# Interface mutations in an antibody Fv designed against a GIY-YIG domain-containing protein

The target was a GIY-YIG domain-containing protein from a Puniceicoccaceae bacterium.

Target sequence: MSSYSQSGTWSVYIIRCADSTLYTGISTNVTRRFEEHTSSSPRSAKYLRGRTPLELIYAKEIGTQSEATIEERRIKALTKAQKLNLVAELS

Starting Fv: VH: DVQLQESGPGLVKPSQSLSLTCTVTGYSITRGGYWNWIRQFPGNELEWMGYIHFLGFTAYNPSLKSRISITRDTSKNQFFLQLNPVTTEDTATYYCARSIFGSSGFAYWGQGTLVTVSA VL: DIKMTQSPSLMSASPGEKVTMTCSASSSSPYLYWYQQKPRSSPKPWIYLISKLASGVPARFSGSGSGTSYSLTISSMEAEDAATYYCQQHFIPRITFGAGTKLEIK

Predicted complex (target, then binder):
């Protein structure tokens, strides 16, 4: 970042793949990132290529990139059932 | 608690547009979940019509895709159904409902509103 | 398009009787749900993710299945279980309901 405030709140998100597997990522703009994943963009994640169609099932604002990275790692370590429970807790 | 309430005209003429509003209280439609329209025909068959996702993505039942639009007004915490044109076969009770993927499904429903399509 | 077939469309059972109804899908997904609906009420969540009971659902209910074939079972029928039951599948991007099984008490 330059010396100016560049406000970017990092979010964690979960995508459901066509094979029913779950992918976890982080971004400052989940909408844009999901659109990249659903397109033929070279920015799409390697894991998600070939697993379309995709569905965004979870997003939560976290804070700094460091905090979101920690949360991403925690979520990736969860079982599929535990990830689905996390999605259910949005209510 | 999340509460959903449908509103709109109960009678619509064939070839015209059906417009319904779902007013949501107790939860922001931009915070999470899927904001759905579901209808139930006089023979009790349920049909999922479509949703608007909390980030604004939409998905529609392919059988309705040429006729349906779901939009929202996040400042009023409302989402909307437009079905155009309608026929008498669109007579049904219309529900709005919230779902969360991987959870208990459609846990929160409105009371439903009967829409009759008749000349 | 994805079709869900429920069988039977209508059944009845005596108190204490075991009840089983089925739902067949045109394609496989673990995101399968069951709803209970009584007259003049909206459907209520009953079973989610094939076999998990929604909050407040009596333990006599169970769900099972794999692939394209799923069942809802009541181990011992009670009068309050008389209702219509719908299965529903969440497949990307669409959501599809079965036509329902109406369960009556004898």
């Amino acid at each position: 970042m330059s010396s100016y405030s560049q406000s970017g709140t990092w979010s964690v998100y979960i995508i459901r793949c066509a094979d029913s597997t779950l992918y976890t990522g982080i971004s400052t703009n989940v909408t844009r990132r999901f659109e990249e994943h659903t397109s033929s963009s070279p920015r799409s994640a390697k894991y998600l290529r070939g697993r379309t169609p995709l569905e965004l099932i979870y997003a939560k604002e976290i804070g700094t990139q460091s905090e979101a990275t920690i949360e991403e790692r925690r979520i990736k370590a969860l079982t599929k059932a535990q990830k689905l429970n996390l999605v259910a807790e949005l209510s | 608690d999340v509460q959903l309430q449908e509103s709109g005209p109960g009678l619509v003429k064939p070839s015209q547009s059906l417009s319904l509003t779902c007013t949501v209280t107790g939860y922001s439609i931009t915070r999470g979940g899927y904001w759905n329209w579901i209808r139930q025909f006089p023979g009790n068959e349920l049909e999922w019509m479509g949703y608007i996702h909390f980030l604004g993505f939409t998905a529609y039942n392919p059988s309705l895709k040429s006729r349906i639009s779901i939009t929202r007004d996040t400042s009023k915490n409302q989402f909307f159904l437009q079905l155009n044109p309608v026929t008498t076969e669109d007579t049904a009770t219309y529900y709005c409902a919230r779902s969360i993927f991987g959870s208990s499904g459609f846990a929160y429903w409105g009371q439903g509103t009967l829409v009759t399509v008749s000349a | 398009d994805i079709k869900m077939t429920q069988s039977p469309s209508l059944m009845s059972a005596s108190p204490g009787e075991k009840v089983t109804m089925t739902c067949s899908a045109s394609s496989s997904s673990p995101y399968l749900y069951w709803y209970q609906q009584k007259p003049r009420s909206s459907p209520k969540p009953w079973i989610y993710l094939i076999s998990k009971l929604a909050s407040g659902v009596p333990a006599r209910f169970s769900g099972s299945g794999s692939g394209t074939s799923y069942s809802l079972t009541i181990s011992s029928m009670e009068a309050e279980d008389a209702a219509t039951y719908y299965c529903q599948q969440h497949f990307i991007p669409r959501i599809t309901f079965g036509a329902g099984t109406k369960l009556e008490i004898k």

All structures and changes in binding described here came from computation, and none was measured. Residues are numbered sequentially along each chain, with H: and L: marking the binder's heavy and light chains and target residues left unprefixed.

## CDR-H2 and the tip of CDR-H3

In round 1, predicted binding was lower for H:H53L than for the starting Fv, which remained the working design. The CDR-H2 histidine had rested against target L56 and hydrogen-bonded to its backbone. The variant could not be placed reliably on the target, but leucine offers neither a hydrogen-bonding side chain nor a flat ring, and may have lost both features without compensation.

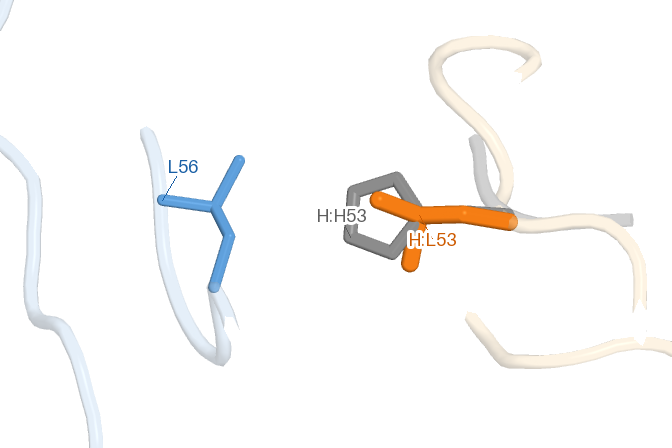
H:H53L beside target L56, with the old side chain in gray, the new one in orange and the target in blue. These views use one predicted model apiece and draw its polar contacts as dashes; the description keeps to bonds found in a majority of the models.

Round 2 introduced H:R31F + H:F101V + L:H90Q, and the computed outcome was a steep decline, with no dependable model of the complex. H:R31 had only grazed target L90, whereas H:F101 in CDR-H3 had lain against R16, I57 and L84, and L:H90 in CDR-L3 had hydrogen-bonded to E55 and, through its backbone, to R16. Disturbing either of these more engaged residues could have explained the loss.

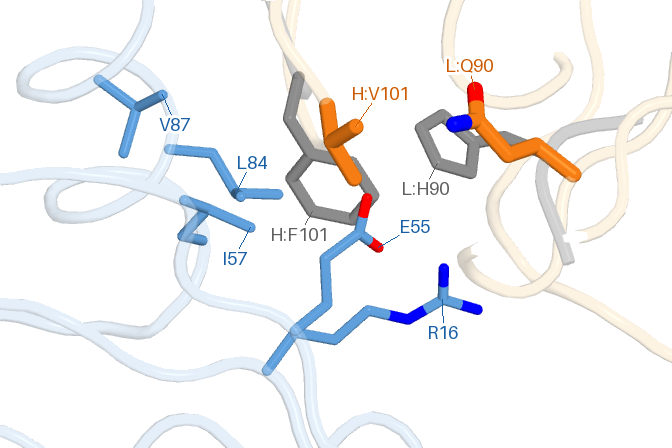
H:F101V + L:H90Q superimposed on the earlier design's pose, with target R16, E55, I57 and L84.

The H:L55I variant of round 3 was predicted to bind worse, and its position was uncertain. The CDR-H2 leucine had contacted target V30 and L56. Since isoleucine is similar in size and hydrophobicity, its branching nearer the backbone may have fitted this patch less well.

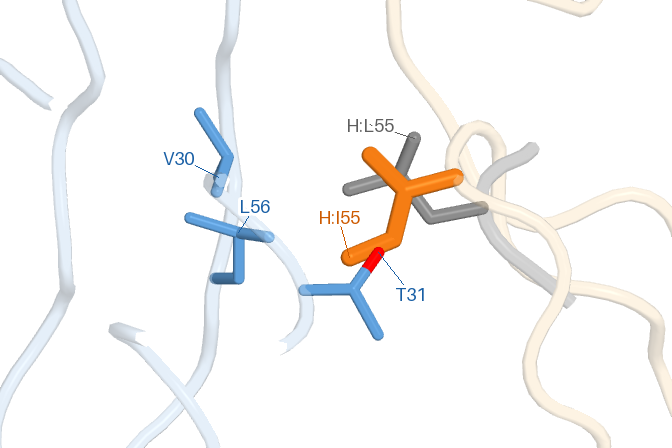
H:L55I near target V30, T31 and L56.

Round 4 concerned H:F101H + H:G102V + L:P30N: modelled binding worsened greatly, and no trustworthy pose emerged. H:G102 and L:P30 had only brushed target L84 and S20, respectively. A more polar ring at H:101 plausibly suited the hydrophobic I57 and L84 poorly, although replacing the flexible glycine could also have strained the loop.

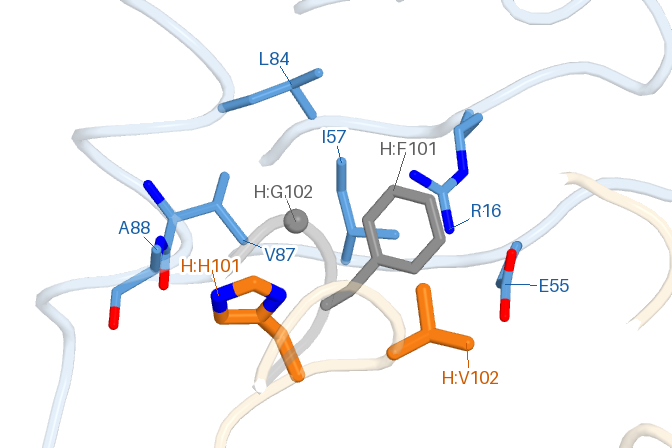
H:F101H + H:G102V with target R16, I57, L84 and A88.

For H:L55F + H:G102A + L:Y31M, in round 5, expected binding was far lower. Besides replacing the glycine, this set enlarged the residue facing target V30 and L56 and removed the CDR-L1 ring that had leaned on R16 and L84. The bound arrangement was unresolved, and no single mutation could be held responsible.

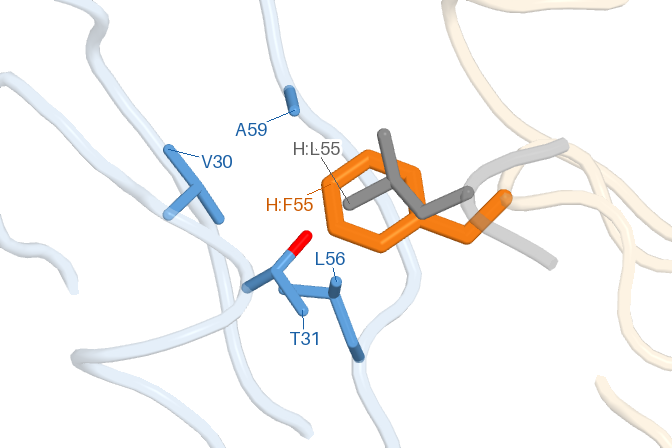
H:L55F among target V30, T31, L56 and A59.

## CDR-L3 and CDR-H3

Round 6 applied H:I100V + H:S104P + L:I92V to the still unchanged Fv, and the result was a predicted improvement. H:V100 kept the isoleucine's contacts with target V87 and S91 and added A88. L:V92 exchanged C17 for A18 while retaining R16, P53, L54 and E55, and H:104 made no lasting contact as either serine or proline. Elsewhere, L:P93 reached P53 and H:Y34 lost its hydrogen bond to E55.

The smaller valines may have let the loops settle more closely, or the proline may have stiffened CDR-H3, but these effects were not separated. All three mutations entered the working design.

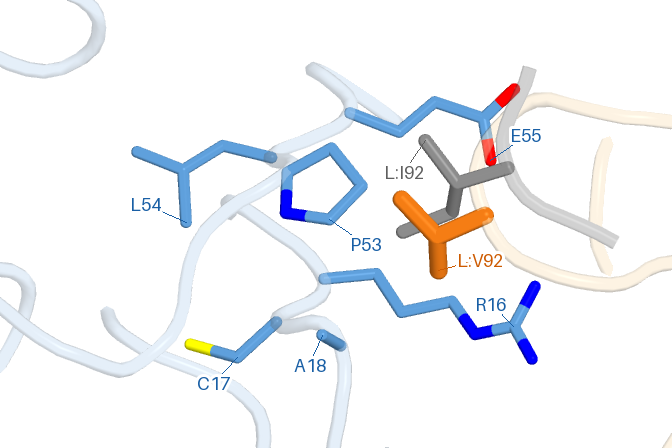
L:I92V against target R16, C17, A18, P53, L54 and E55.

In round 7, the L:V92M variant was modelled as binding worse than this new working design. Methionine touched target C17 instead of A18, L:P93 left P53, and H:Y34 regained its hydrogen bond to E55. This return to the earlier contact pattern suggested that a compact residue at L:92 mattered more than that bond.

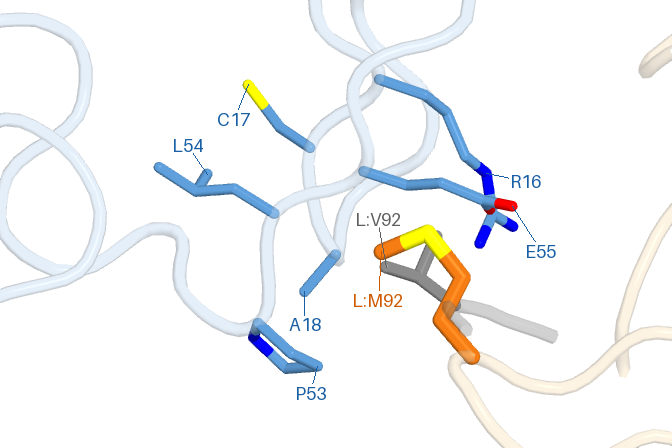
L:V92M with target C17, A18, P53 and E55.

Round 8 examined H:G102M alone: predicted binding fell sharply, leaving no credible pose. The glycine had no persistent target contact, so lost contacts did not explain the result. The loop may have needed glycine's backbone freedom or its lack of bulk.

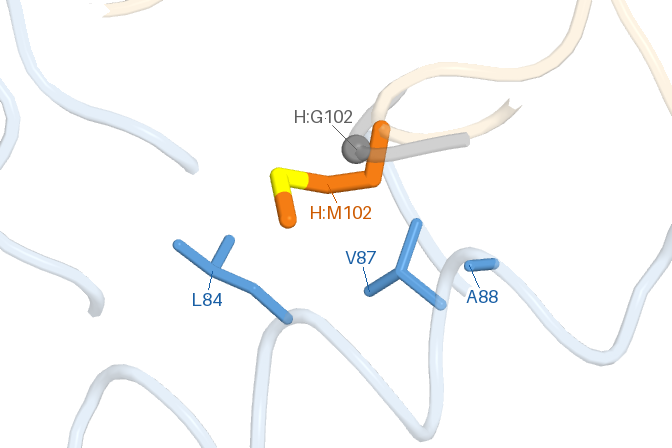
H:G102M near target L84, V87 and A88.

For L:V92Y, in round 9, computed binding was much lower, and the variant could not be positioned with confidence. Valine had nestled among target R16, A18, P53, L54 and E55. Tyrosine was probably too large for this site, consistent with the milder penalty for methionine.

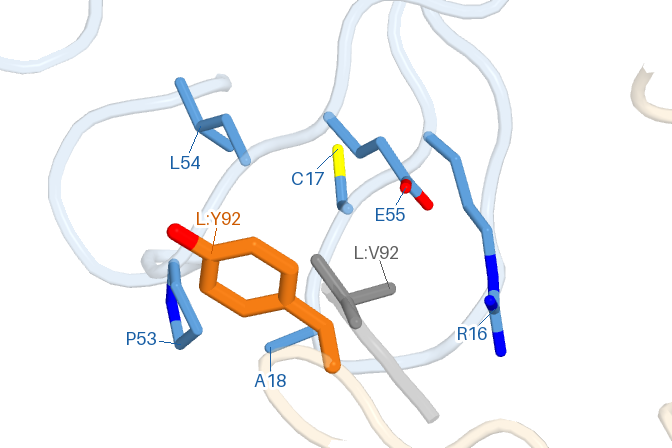
L:V92Y overlaid on the earlier design's pose, with target R16, A18, P53 and E55.

## Contacts around target E55, L56 and I57

Round 10 brought in H:Y34F + H:Y51R + H:F101W, and the predicted outcome was a severe decline without a reliable complex. In CDR-H1, H:Y34 had contacted target E55 and hydrogen-bonded to the L56 backbone, while H:Y51 had hydrogen-bonded to E55. Both hydroxyls were removed as the ring facing R16, I57 and L84 grew, so lost bonds and crowding were both possible causes.

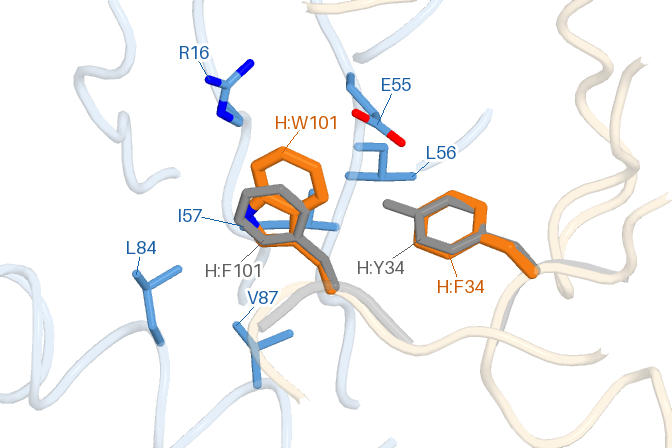
H:Y34F + H:F101W with target R16, E55, L56, I57 and L84.

The H:Y34M + L:I50T + L:R94L variant of round 11 was predicted to bind better and became the working design. H:M34 gave up the hydrogen bond to the target L56 backbone but lay against I57 as well as E55, suggesting that a flexible, nonpolar side chain suited this strand. Neither light-chain position contacted the target consistently, before or after. H:V100 also gained L90, while L:S29 lost a hydrogen bond to R16.

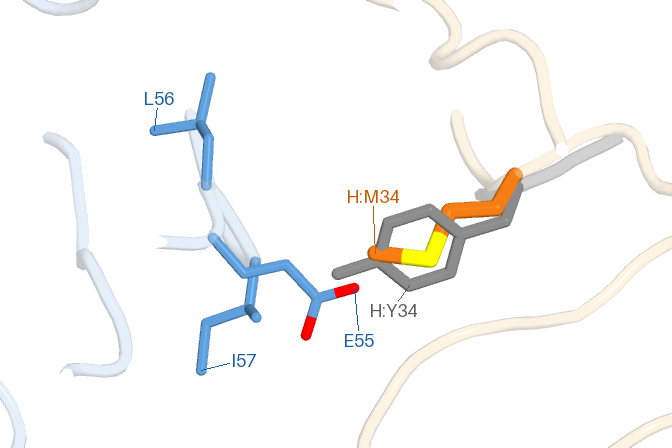
H:Y34M beside target E55, L56 and I57.

Round 12 tested H:R98N + H:F101L + H:G102L: modelled binding deteriorated greatly. H:N98 lost the arginine's marginal contact with target L90 and S91. H:L101 retained only I57, with H:L102 taking over R16 and L84, and in CDR-L3, L:V92 lost A18 and P53 while L:P93 lost E55. The two leucines appeared not to substitute for phenylalanine and glycine, although the change at H:98 may have contributed.

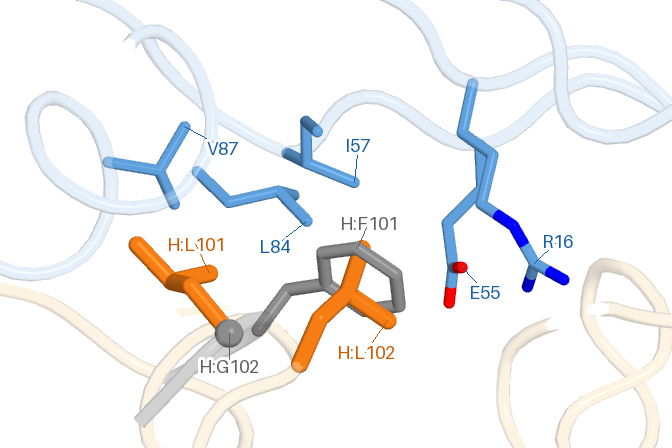
H:F101L + H:G102L with target R16, I57 and L84.

For the reversion H:M34Y, in round 13, predicted binding was lower, so methionine stayed. Tyrosine recovered the hydrogen bond to the target L56 backbone but gave up I57. This single mutation indicated that methionine had contributed in round 11, probably through nonpolar packing.

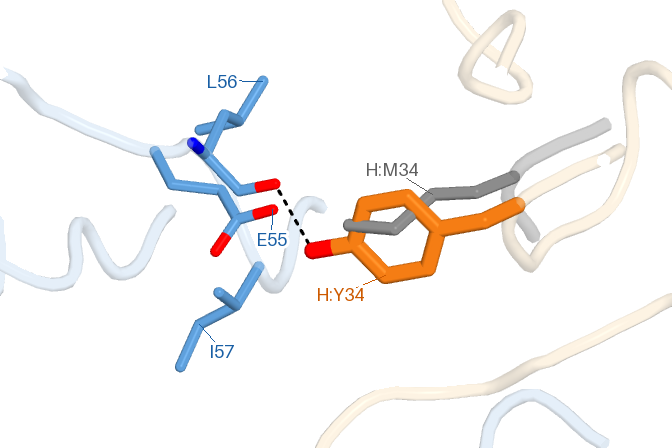
H:M34Y along target E55, L56 and I57.

Round 14 made the mutation H:H53F, and the computed outcome was an improvement that was carried forward. Phenylalanine lost the histidine's hydrogen bond to the target backbone, kept its packing against L56 and extended to I57, while H:M34 eased away from E55. Given the decline with leucine, a flat aromatic ring seemed to matter more here than hydrophobicity alone.

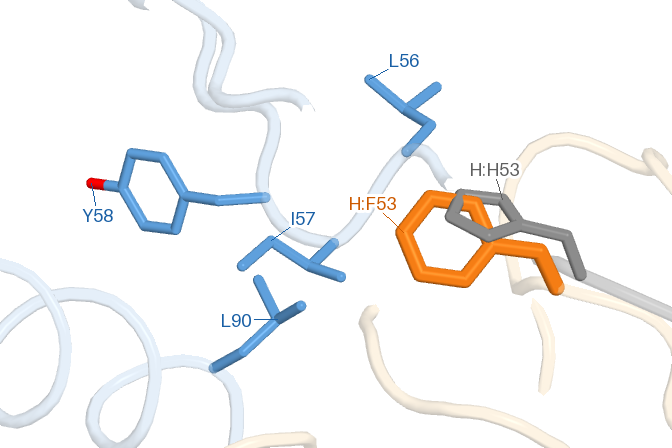
H:H53F with target L56, I57, Y58 and L90.

In round 15, the H:F53Y + H:F54L + H:F101M variant was expected to bind far worse. Local contacts offered little explanation: H:Y53 traded target I57 for E55 and hydrogen-bonded to the L56 backbone, H:L54 added L56, I57 and Y58 to A59, and H:M101 kept the phenylalanine's partners. However, H:Y27 and H:R98 lost hydrogen bonds to the L90 backbone and H:V100 also parted from L90, suggesting a loosened hold on the target's C-terminal end.

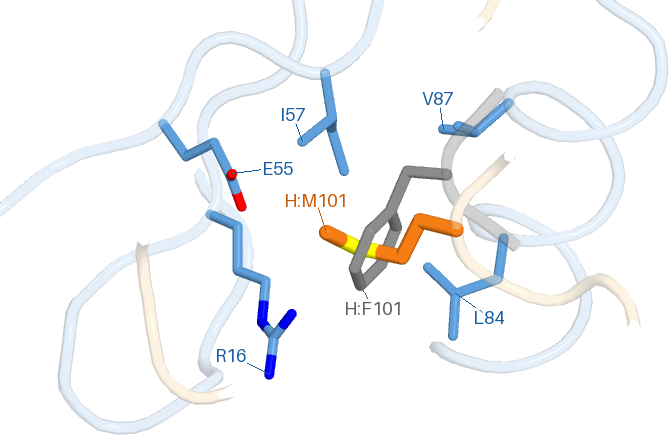
H:F101M facing target R16, I57 and L84.

Round 16 returned to H:M34Y, now alongside H:F53: predicted binding held about level, and methionine was retained. It had been only lightly touching target E55, L56 and I57, and tyrosine again bonded to the L56 backbone. Methionine's earlier advantage may have faded because H:F53 now covered I57.

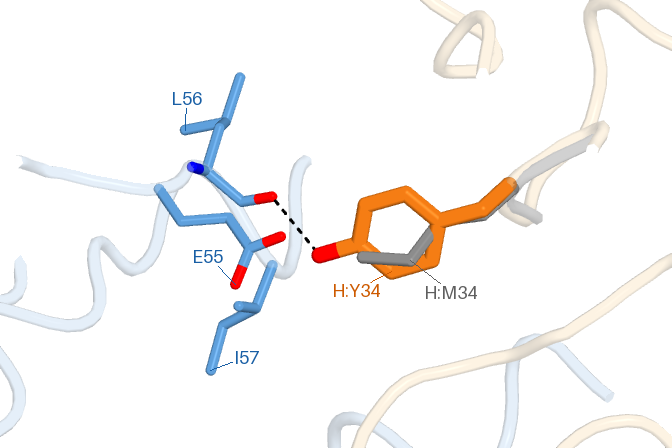
H:M34Y next to target E55, L56 and I57.

For L:P93H, in round 17, modelled binding was essentially steady, and the working design kept proline. Histidine preserved the contact with target E55 and added a hydrogen bond to the L54 backbone. That gain was perhaps offset as L:F91 lost its backbone hydrogen bond to R16 and L:V92 withdrew from A18.

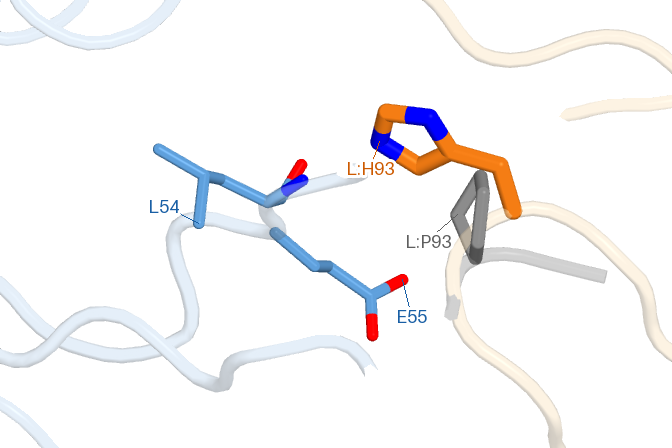
L:P93H beside target L54 and E55.

## CDR-H2 and the helix bearing target T31

Round 18 introduced H:F57V, which gave a predicted improvement and was adopted. Phenylalanine had spanned target T31, F34, E35 and L56, whereas valine touched only T31 and F34. In exchange, the H:L55 backbone formed a hydrogen bond to T31, H:Y51 settled against E55 and L:V92 gained C17. The smaller side chain may have allowed the surrounding interface to seat more closely.

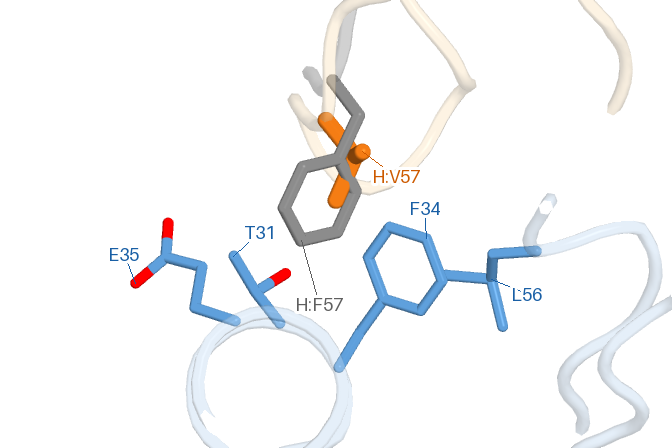
H:F57V against target T31, F34, E35 and L56.

## The resulting interface

The best design carried H:Y34M + H:H53F + H:F57V + H:I100V + H:S104P + L:I50T + L:I92V + L:R94L. It was predicted to bind far better than the starting Fv, and its interface was modelled with confidence.

Final Fv: VH: DVQLQESGPGLVKPSQSLSLTCTVTGYSITRGGMWNWIRQFPGNELEWMGYIFFLGVTAYNPSLKSRISITRDTSKNQFFLQLNPVTTEDTATYYCARSVFGSPGFAYWGQGTLVTVSA VL: DIKMTQSPSLMSASPGEKVTMTCSASSSSPYLYWYQQKPRSSPKPWIYLTSKLASGVPARFSGSGSGTSYSLTISSMEAEDAATYYCQQHFVPLITFGAGTKLEIK

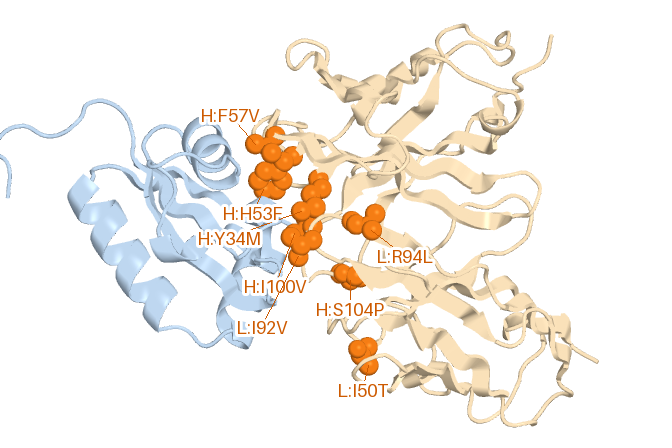
The whole final complex, with the target in pale blue, the binder in pale orange and side chains that differ from the start as orange spheres.

The predictions favored a largely nonpolar surface along the target strand from E55 to A59: phenylalanine at H:53 over L56 and I57, H:F54 against A59, and methionine at H:34, where tyrosine served about equally once H:F53 was present. Polar contacts complemented this packing, with H:Y51 and L:H90 hydrogen-bonding to E55, the backbones of L:H90 and L:F91 to R16, and H:R98 to the L90 backbone. H:F101 and L:Y31 laid aromatic rings against R16 and L84. Every variant replacing either ring fared far worse in the models, although always with other mutations present.

Compact side chains were preferred at several other sites: valine at L:92 between target R16 and P53, valine at H:57 against T31 and F34, and glycine at H:102. Valine at H:100 lay against A88, L90 and S91, but its benefit was never isolated. The predictions argued against bulk at L:92 or H:102, leucine at H:53, isoleucine in place of H:L55, and gaining a hydrogen bond at the expense of packing against I57.